# Shaping a minibinder for an HTH iclR-type domain-containing protein

How can a small protein cover a surface that is partly oily and partly polar? The site on this target, an HTH iclR-type domain-containing protein from Pseudomonadota, combines a helix bearing aromatic, aliphatic and charged side chains with loops that expose backbone groups and further charges. A binder has to match the nonpolar shapes without burying polar groups that lack a partner.

The target sequence, possibly one domain of the protein, is: MLAQRTRTFLCQIARQARPITYQALAKALDLSPPNTIHQLTTALECLIEEDANAGHPLIATLVVSKGRGGLPARGFFDCARRVGRFDGSLSDPDGAFFYAAEFKLADTFWRRA

The starting design, a 66-residue minibinder with three helices, is: SEADRREVIREAGRVVLRKSTTEQVEGHLRTTKRSLKNPGNSRRLQVFLEVVEEVAEEELERRRRQ

This is the structural model for those sequences.
């Protein structure tokens, strides 16, 4: 399953303490057209739901967009809101604060997986 | 532990808010106070918002003393 392959790869990234872009991740997972980004976002949303259910930090924070100053895409924040991990209010409107905290928690937690 | 999580969030918040303008920090604080009143907040979200309020107030106080 793509979600499991994605989790396995991201655990390796956690050991390196740095994020990966969506484009690089899709390439690393050898995703084929069509709908490569949709396939990846579906897998990442699955991981967000799994992590939220388990009470774990969100491993998907390791995946960021080049075009958002190094933050995850808007879809990450939308999904985190849906599962009750992000309020989406003006308290952190661009998600930078939430991302900085969650990345550090996820990087630490998943490094040992 | 929850205490460990609060400390991680606090450290991250200081880094982010120091790079923010005073207006941005004030905005974060205002909306955080509003969000803290939401009875539907999950425990993880509640803890996050509590730390955001704490760190934003700390940063504004630090700026006032300069």
């Amino acid at each position: 399953m793509l979600a499991q392959r994605t989790r396995t790869f991201l655990c390796q990234i956690a050991r390196q303490a740095r994020p990966i872009t969506y484009q690089a991740l899709a390439k690393a997972l050898d995703l084929s057209p069509p709908n490569t980004i949709h396939q990846l976002t579906t897998a990442l949303e699955c991981l967000i739901e799994e992590d939220a259910n388990a009470g774990h930090p969100l491993i998907a924070t390791l995946v960021v967009s080049k075009g958002r100053g190094g933050l995850p895409a808007r879809g990450f924040f939308d999904c985190a809101r849906r599962v009750g991990r992000f309020d989406g209010s003006l308290s952190d409107p661009d998600g930078a604060f939430f991302y900085a905290a969650e990345f550090k928690l996820a990087d630490t937690f998943w490094r040992r997986a | 532990s929850e205490a460990d999580r609060r400390e991680v969030i606090r450290e991250a918040g200081r880094v982010v808010l120091r790079k923010s303008t005073t207006e941005q920090v004030e905005g974060h604080l205002r909306t955080t106070k509003r969000s803290l009143k939401n009875p539907g907040n999950s425990r993880r979200l509640q803890v996050f918002l509590e730390v955001v309020e704490e760190v934003a107030e700390e940063e504004l106080e630090r700026r006032r003393r300069q």

All structures and binding effects described here are computed predictions rather than measurements.

In the starting model, binder helix 1 lies along the target helix from Ala96 to Leu105. Helix 2 meets the target between Asp87 and Pro93, and helix 3 reaches both the loop around target Phe86 and the aromatic pair Phe97 and Phe98. Each variant is made from, and compared with, the reference, meaning the best design so far. Replacements are always in the binder.

## Gly13Trp

Is the Gly13Trp variant predicted to improve on the starting design? No, it is a large step backward.

Gly13, in binder helix 1, only grazes target Phe97. With tryptophan there, the binder cannot be placed reliably on the target. Glycine has no side chain, so a plausible inference is that this spot has too little room for an indole ring.

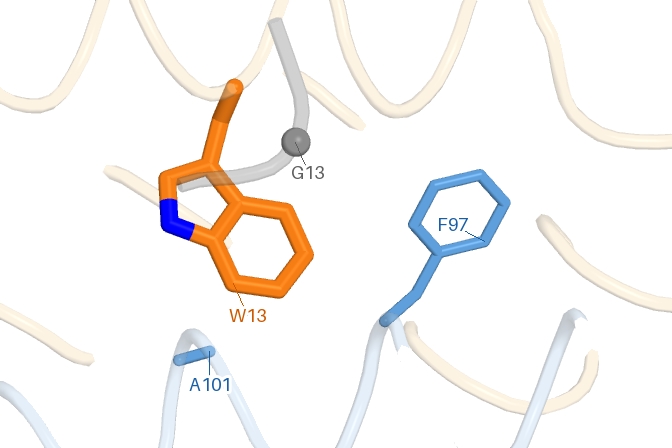
Gly13Trp is shown with target Phe97 and Ala101, with the old residue in gray, the new one in orange and target residues in blue. Each close-up shows one of several predicted models, with close polar atoms joined by dashes; the description keeps to bonds found in a majority of the models.

## Leu45Phe

Would you expect Leu45Phe to loosen the binder's hold on the target? Yes, the predicted hold loosens.

Leu45, in binder helix 3, rests against target loop residues Phe86 and Asp87. The variant yields no dependable binding geometry. Phenylalanine is also hydrophobic, but its broad, flat ring may fit this loop less well than leucine's branched tip.

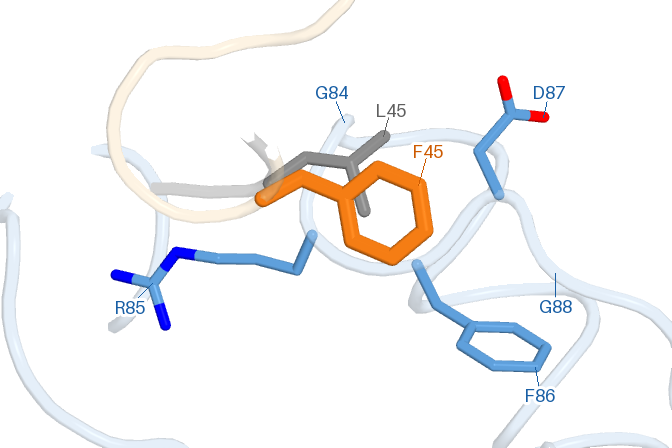
Leu45Phe is shown beside the target loop from Gly84 to Gly88.

## Ala12Val

Does Ala12Val leave the target bound more firmly than the reference does? No, about as firmly in the prediction, so it is not carried forward.

Ala12, in binder helix 1, touches target Ala100 and Ala101. Valine keeps both and adds Phe97, but binder Ile9 loses target Ala101 and binder Leu17 loses Phe97. The local gain and the neighboring losses may cancel.

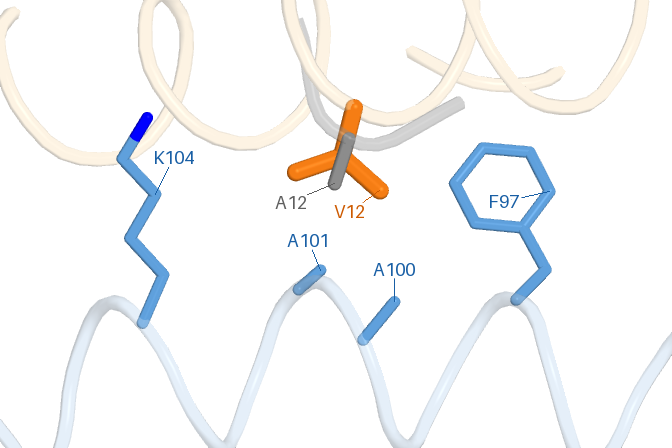
Ala12Val is shown with target Phe97, Ala100, Ala101 and Lys104.

## Val8Ser

Is predicted binding preserved, improved or reduced following Val8Ser? It is reduced.

Val8, in binder helix 1, sits against target Lys104 and Leu105, whereas the serine variant's placement is uncertain. Both leucine and the hydrocarbon stem of lysine offer nonpolar surface, which a smaller, polar serine probably covers poorly.

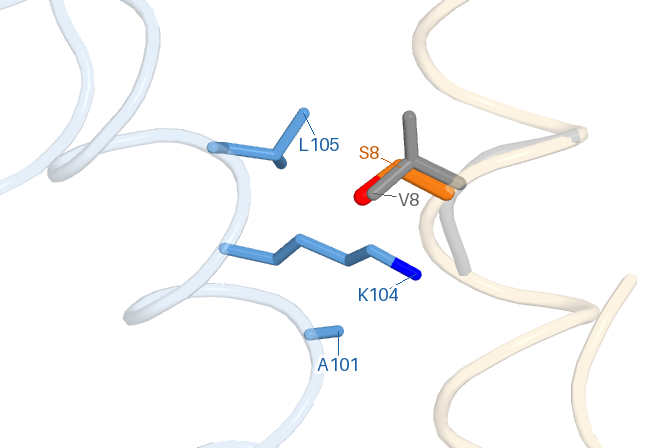
Val8Ser is overlaid on the reference pose, near target Ala101, Lys104 and Leu105.

## Glu11Arg

Is Glu11Arg predicted to be an improvement on the reference? No, it is a step backward.

Glu11, in binder helix 1, makes only marginal contact with target Lys104, and the arginine variant gives no trustworthy complex. Charges act beyond touching distance, so the replacement may turn an attraction to that lysine into a repulsion.

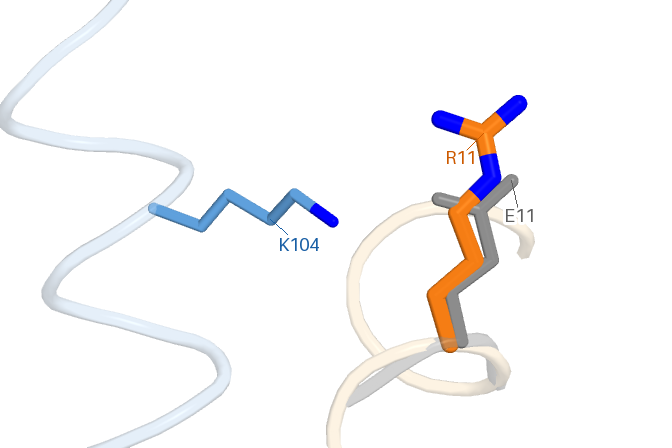
Glu11Arg is overlaid on the reference pose, beside target Lys104.

## Val8Trp

Would you expect Val8Trp to weaken the binder's grip? Yes, the modelled grip weakens greatly.

Valine's contacts with target Lys104 and Leu105 give way to an unresolved arrangement. Tryptophan supplies plenty of nonpolar surface, so hydrophobicity alone seems insufficient here. Its bulk may hold the two helices apart.

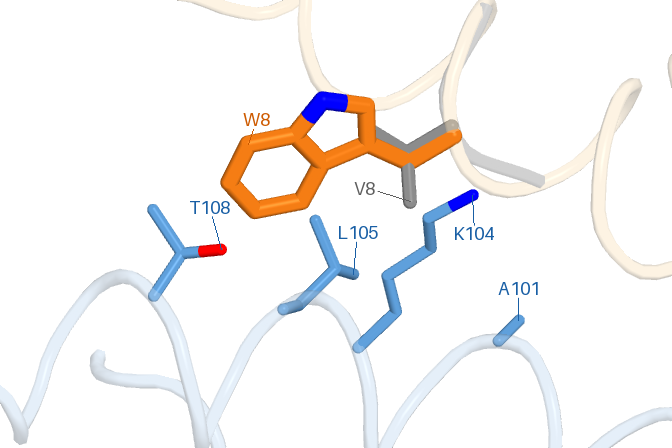
Val8Trp is overlaid on the reference pose, with target Ala101, Lys104, Leu105 and Thr108.

## Gly13Tyr

Is the target held more firmly after Gly13Tyr? No, the prediction has it held less firmly.

Glycine just brushes target Phe97, and no reliable model shows where tyrosine would lie. Two aromatic rings can pair favorably, yet both tyrosine and tryptophan fare poorly at this position, which suggests a shortage of space.

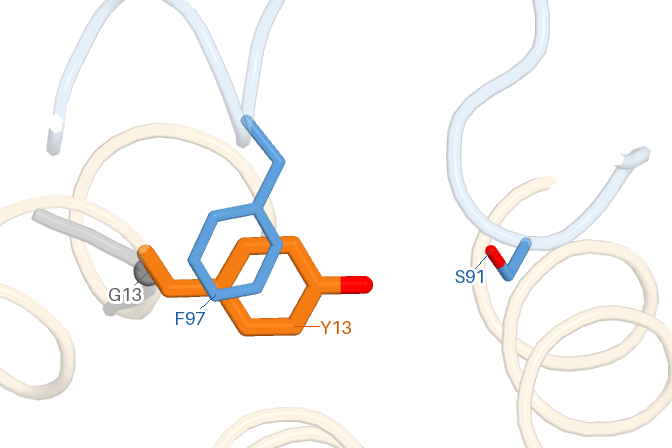
Gly13Tyr is overlaid on the reference pose, near target Ser91 and Phe97.

## Phe48Ile

Does Phe48Ile preserve, improve or reduce binding? It reduces predicted binding.

Phe48, in binder helix 3, meets target Phe97 and Phe98 in an aromatic cluster. Isoleucine's contacts cannot be assigned with confidence. Although nonpolar, it is shorter and has no ring, so it probably cannot engage both partners as well.

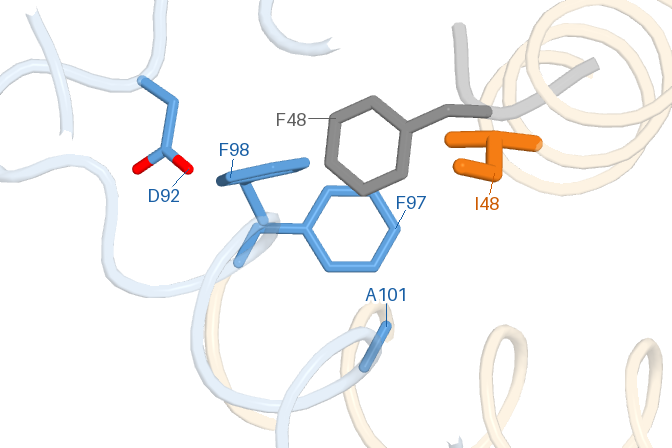
Phe48Ile is shown with target Asp92, Phe97, Phe98 and Ala101.

## Val8Leu

Is the Val8Leu variant expected to outperform the reference? No, its predicted binding falls behind.

Leucine is only one carbon larger than the valine lying against target Lys104 and Leu105, yet the variant has no well-defined docking position. Together with serine and tryptophan, this suggests a requirement for valine's particular size and shape.

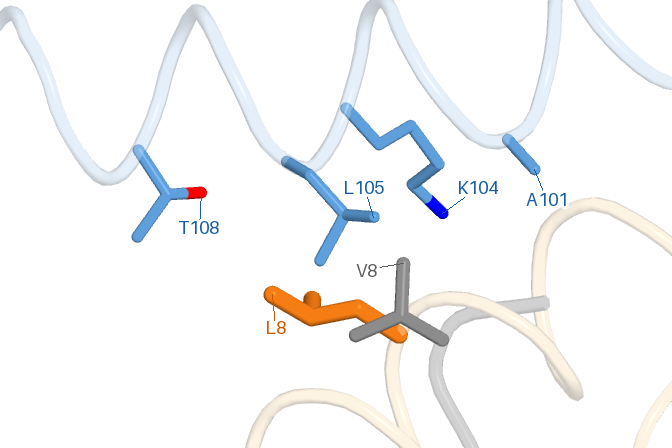
Val8Leu is shown with target Ala101, Lys104, Leu105 and Thr108.

## Phe48Ser

Would you expect Phe48Ser to loosen the hold on the target? Yes, the computed hold loosens.

Serine removes the ring that touches target Phe97 and Phe98, and the resulting complex is uncertain. As with isoleucine, the likely cost is the loss of a broad nonpolar face between helix 3 and the target's rings.

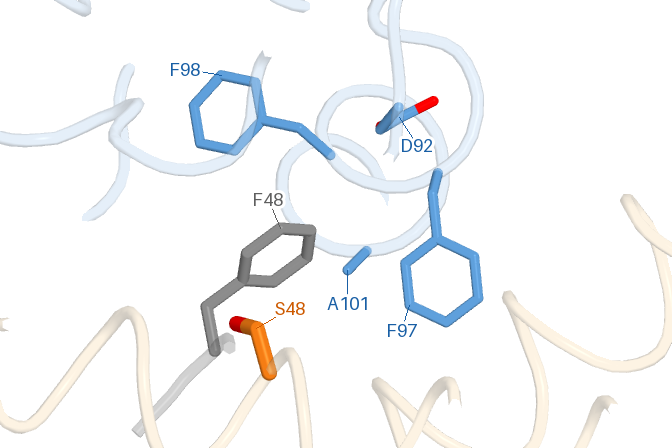
Phe48Ser is shown with target Asp92, Phe97, Phe98 and Ala101.

## Leu45Ser

Does Leu45Ser leave the target more firmly bound? No, less firmly, according to the prediction.

Leucine covers target Phe86 and Asp87. Serine could in principle hydrogen-bond to this loop, but no dependable structure supports that. Since phenylalanine also loses ground, the position appears to prefer a medium-sized aliphatic side chain.

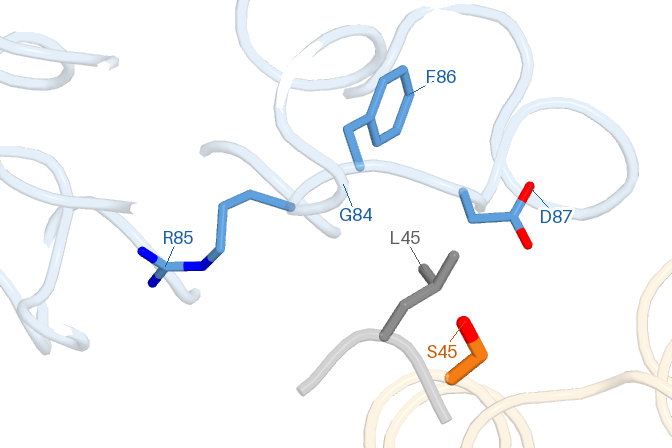
Leu45Ser is shown beside target Gly84, Arg85, Phe86 and Asp87.

## Ser42Pro

Is predicted binding preserved, improved or reduced following Ser42Pro? It is greatly improved, and this variant replaces the starting design as the reference.

Ser42, in the binder loop before helix 3, hydrogen-bonds to the backbone of target Gly84. Proline gives up that bond and rests against Gly84 instead. This exchange alone hardly explains so large a gain. Proline restricts its own backbone, so it may also hold the loop in a shape suited to binding.

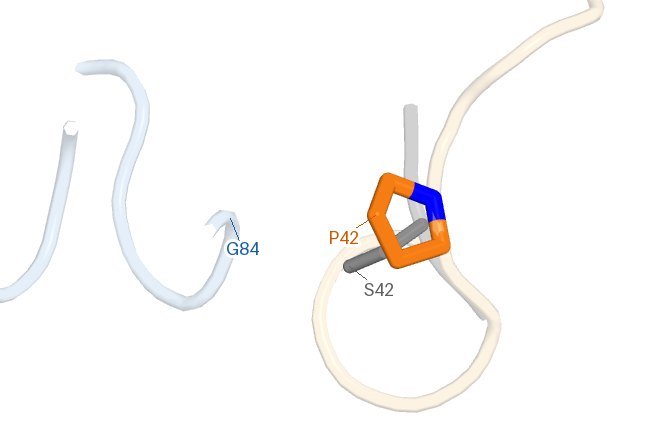
Ser42Pro is shown next to target Gly84.

## Val52Tyr

Is Val52Tyr predicted to improve on the reference, which now carries Pro42? No, it is a major setback.

Val52, in binder helix 3, touches target Phe97, while the tyrosine variant cannot be positioned with confidence. Binder Ile9, Val16 and Phe48 also gather around Phe97 in the starting model, so another ring may overcrowd it.

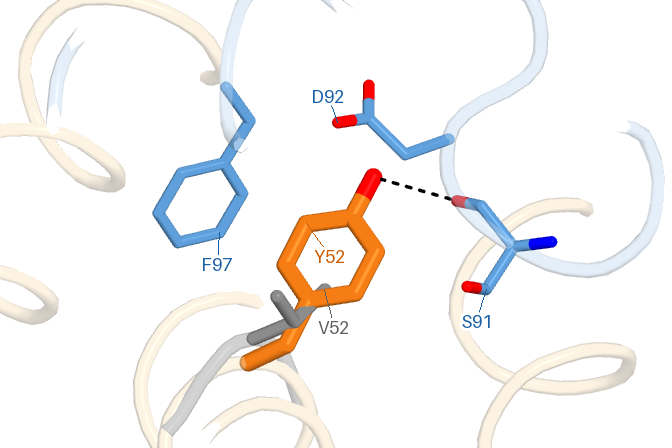
Val52Tyr is shown with target Ser91, Asp92 and Phe97.

## Ala12Val in the presence of Pro42

Would you expect Ala12Val to loosen the hold of this reference? Yes, this time the predicted hold loosens.

Valine again adds target Phe97 to alanine's contacts with Ala100 and Ala101. Binder Thr31 also gains contact with target Ser89, including a hydrogen bond to its backbone. However, binder Ile9, Val16 and Leu17 lose target Ala101, Ala96 and Pro93, respectively. In both backgrounds the extra bulk seems to disturb the seating of helix 1, with no net benefit.

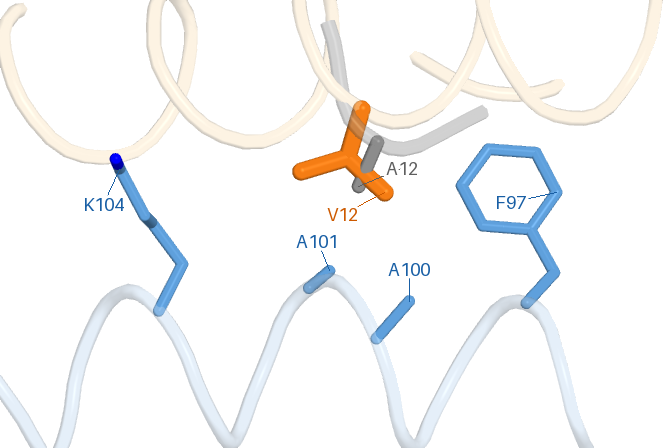
Ala12Val is shown among target Phe97, Ala100, Ala101 and Lys104.

## Arg5Met

Does Arg5Met leave the target bound more firmly than the reference does? Yes, more firmly in the prediction, and Met5 joins Pro42 in the reference.

At this position in binder helix 1, both arginine and methionine lie against target Leu105. The partner is unchanged, so the explanation may be chemical: methionine offers a flexible, nonpolar chain without bringing a charge next to the leucine.

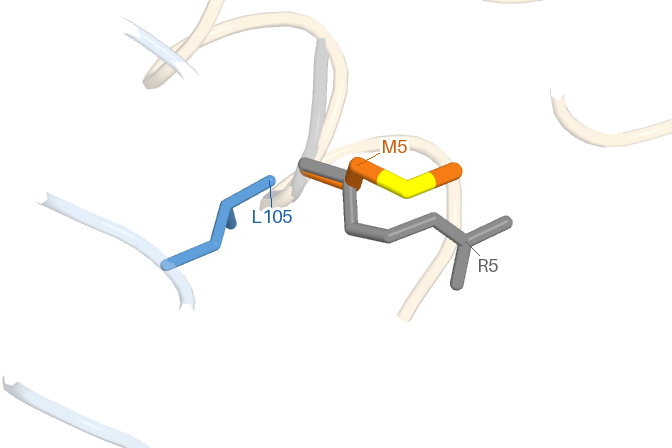
Arg5Met is shown beside target Leu105.

## Val8Ala

Is binding preserved, improved or reduced by Val8Ala? Predicted binding is sharply reduced.

Alanine retains valine's contact with target Leu105 but no longer reaches Lys104, and binder Leu17 loses target Pro93. Alanine probably underfills the space. Smaller and larger replacements all fare worse, which is consistent with a close fit for valine.

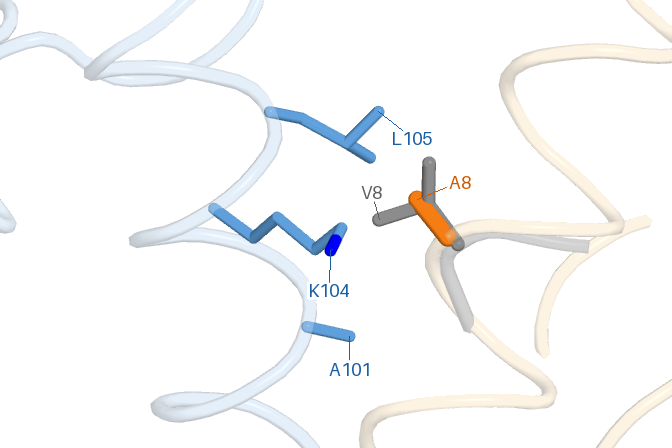
Val8Ala is shown with target Ala101, Lys104 and Leu105.

## Val52Ala

Is the Val52Ala variant predicted to improve on the reference? Yes, by a large margin, and it is carried forward.

Alanine still touches target Phe97, as valine does. Meanwhile, in binder helix 2, His28 gains contact with Phe97, Thr31 meets target Gly88, and Ser35 adds a hydrogen bond to the backbone of target Asp87. A smaller side chain may let helix 2 settle more snugly, an inference that also fits the poor result with tyrosine.

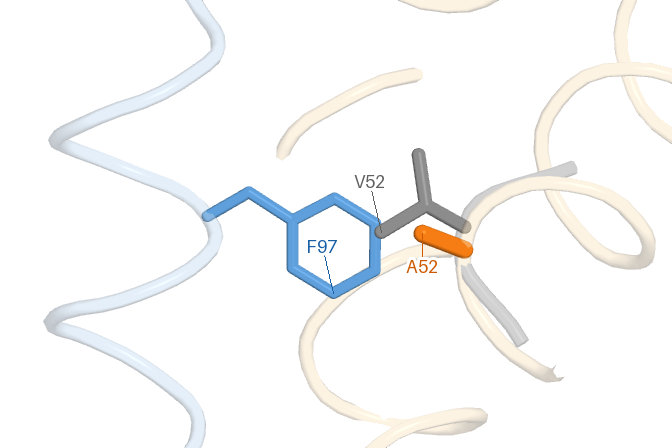
Val52Ala is shown beside target Phe97.

## Arg5Met+Ser42Pro+Val52Ala

The best design overall combines these replacements and is predicted to bind far better than the start, with a confidently modelled interface.

Its sequence is: SEADMREVIREAGRVVLRKSTTEQVEGHLRTTKRSLKNPGNPRRLQVFLEVAEEVAEEELERRRRQ

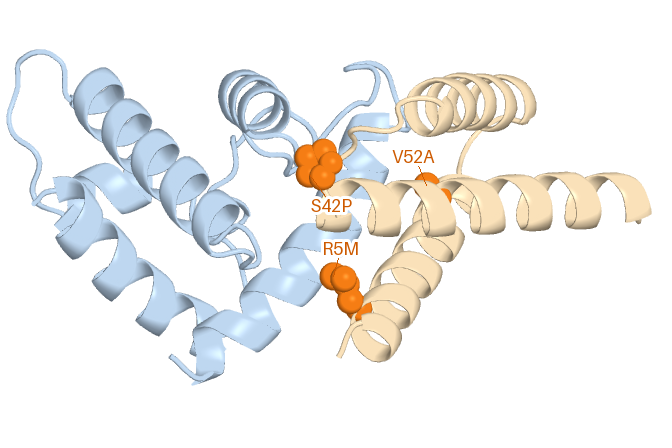
The whole final complex shows the target in pale blue and the binder in pale orange, with the Arg5Met+Ser42Pro+Val52Ala side chains as orange spheres.

## What this target wants from a binder

The predictions favor a closely fitted, mostly nonpolar surround for target Phe97, supplied by binder Ile9, Val16, Leu17, His28, Phe48 and Ala52. Among the residues tried, binder position 48 does best with an aromatic ring, while positions 13 and 52 do best small. Farther along the target helix, the preferred binder residues are alanine at 12, valine at 8 against target Lys104 and Leu105, and uncharged methionine at 5.

At the target loop, the predictions favor binder Pro42 against Gly84 and binder Leu45 against Phe86 and Asp87. Binder Ser35 and His28 provide modelled hydrogen bonds to target Asp87 and Asp94, although no variant tests them directly.

The predictions argue against large rings at binder positions 8, 13, 45 and 52, serine in place of the nonpolar residues at 8, 45 and 48, resizing Val8, and reversing the charge of Glu11 near target Lys104. Overall, they favor side chains sized to let all three binder helices meet the target together.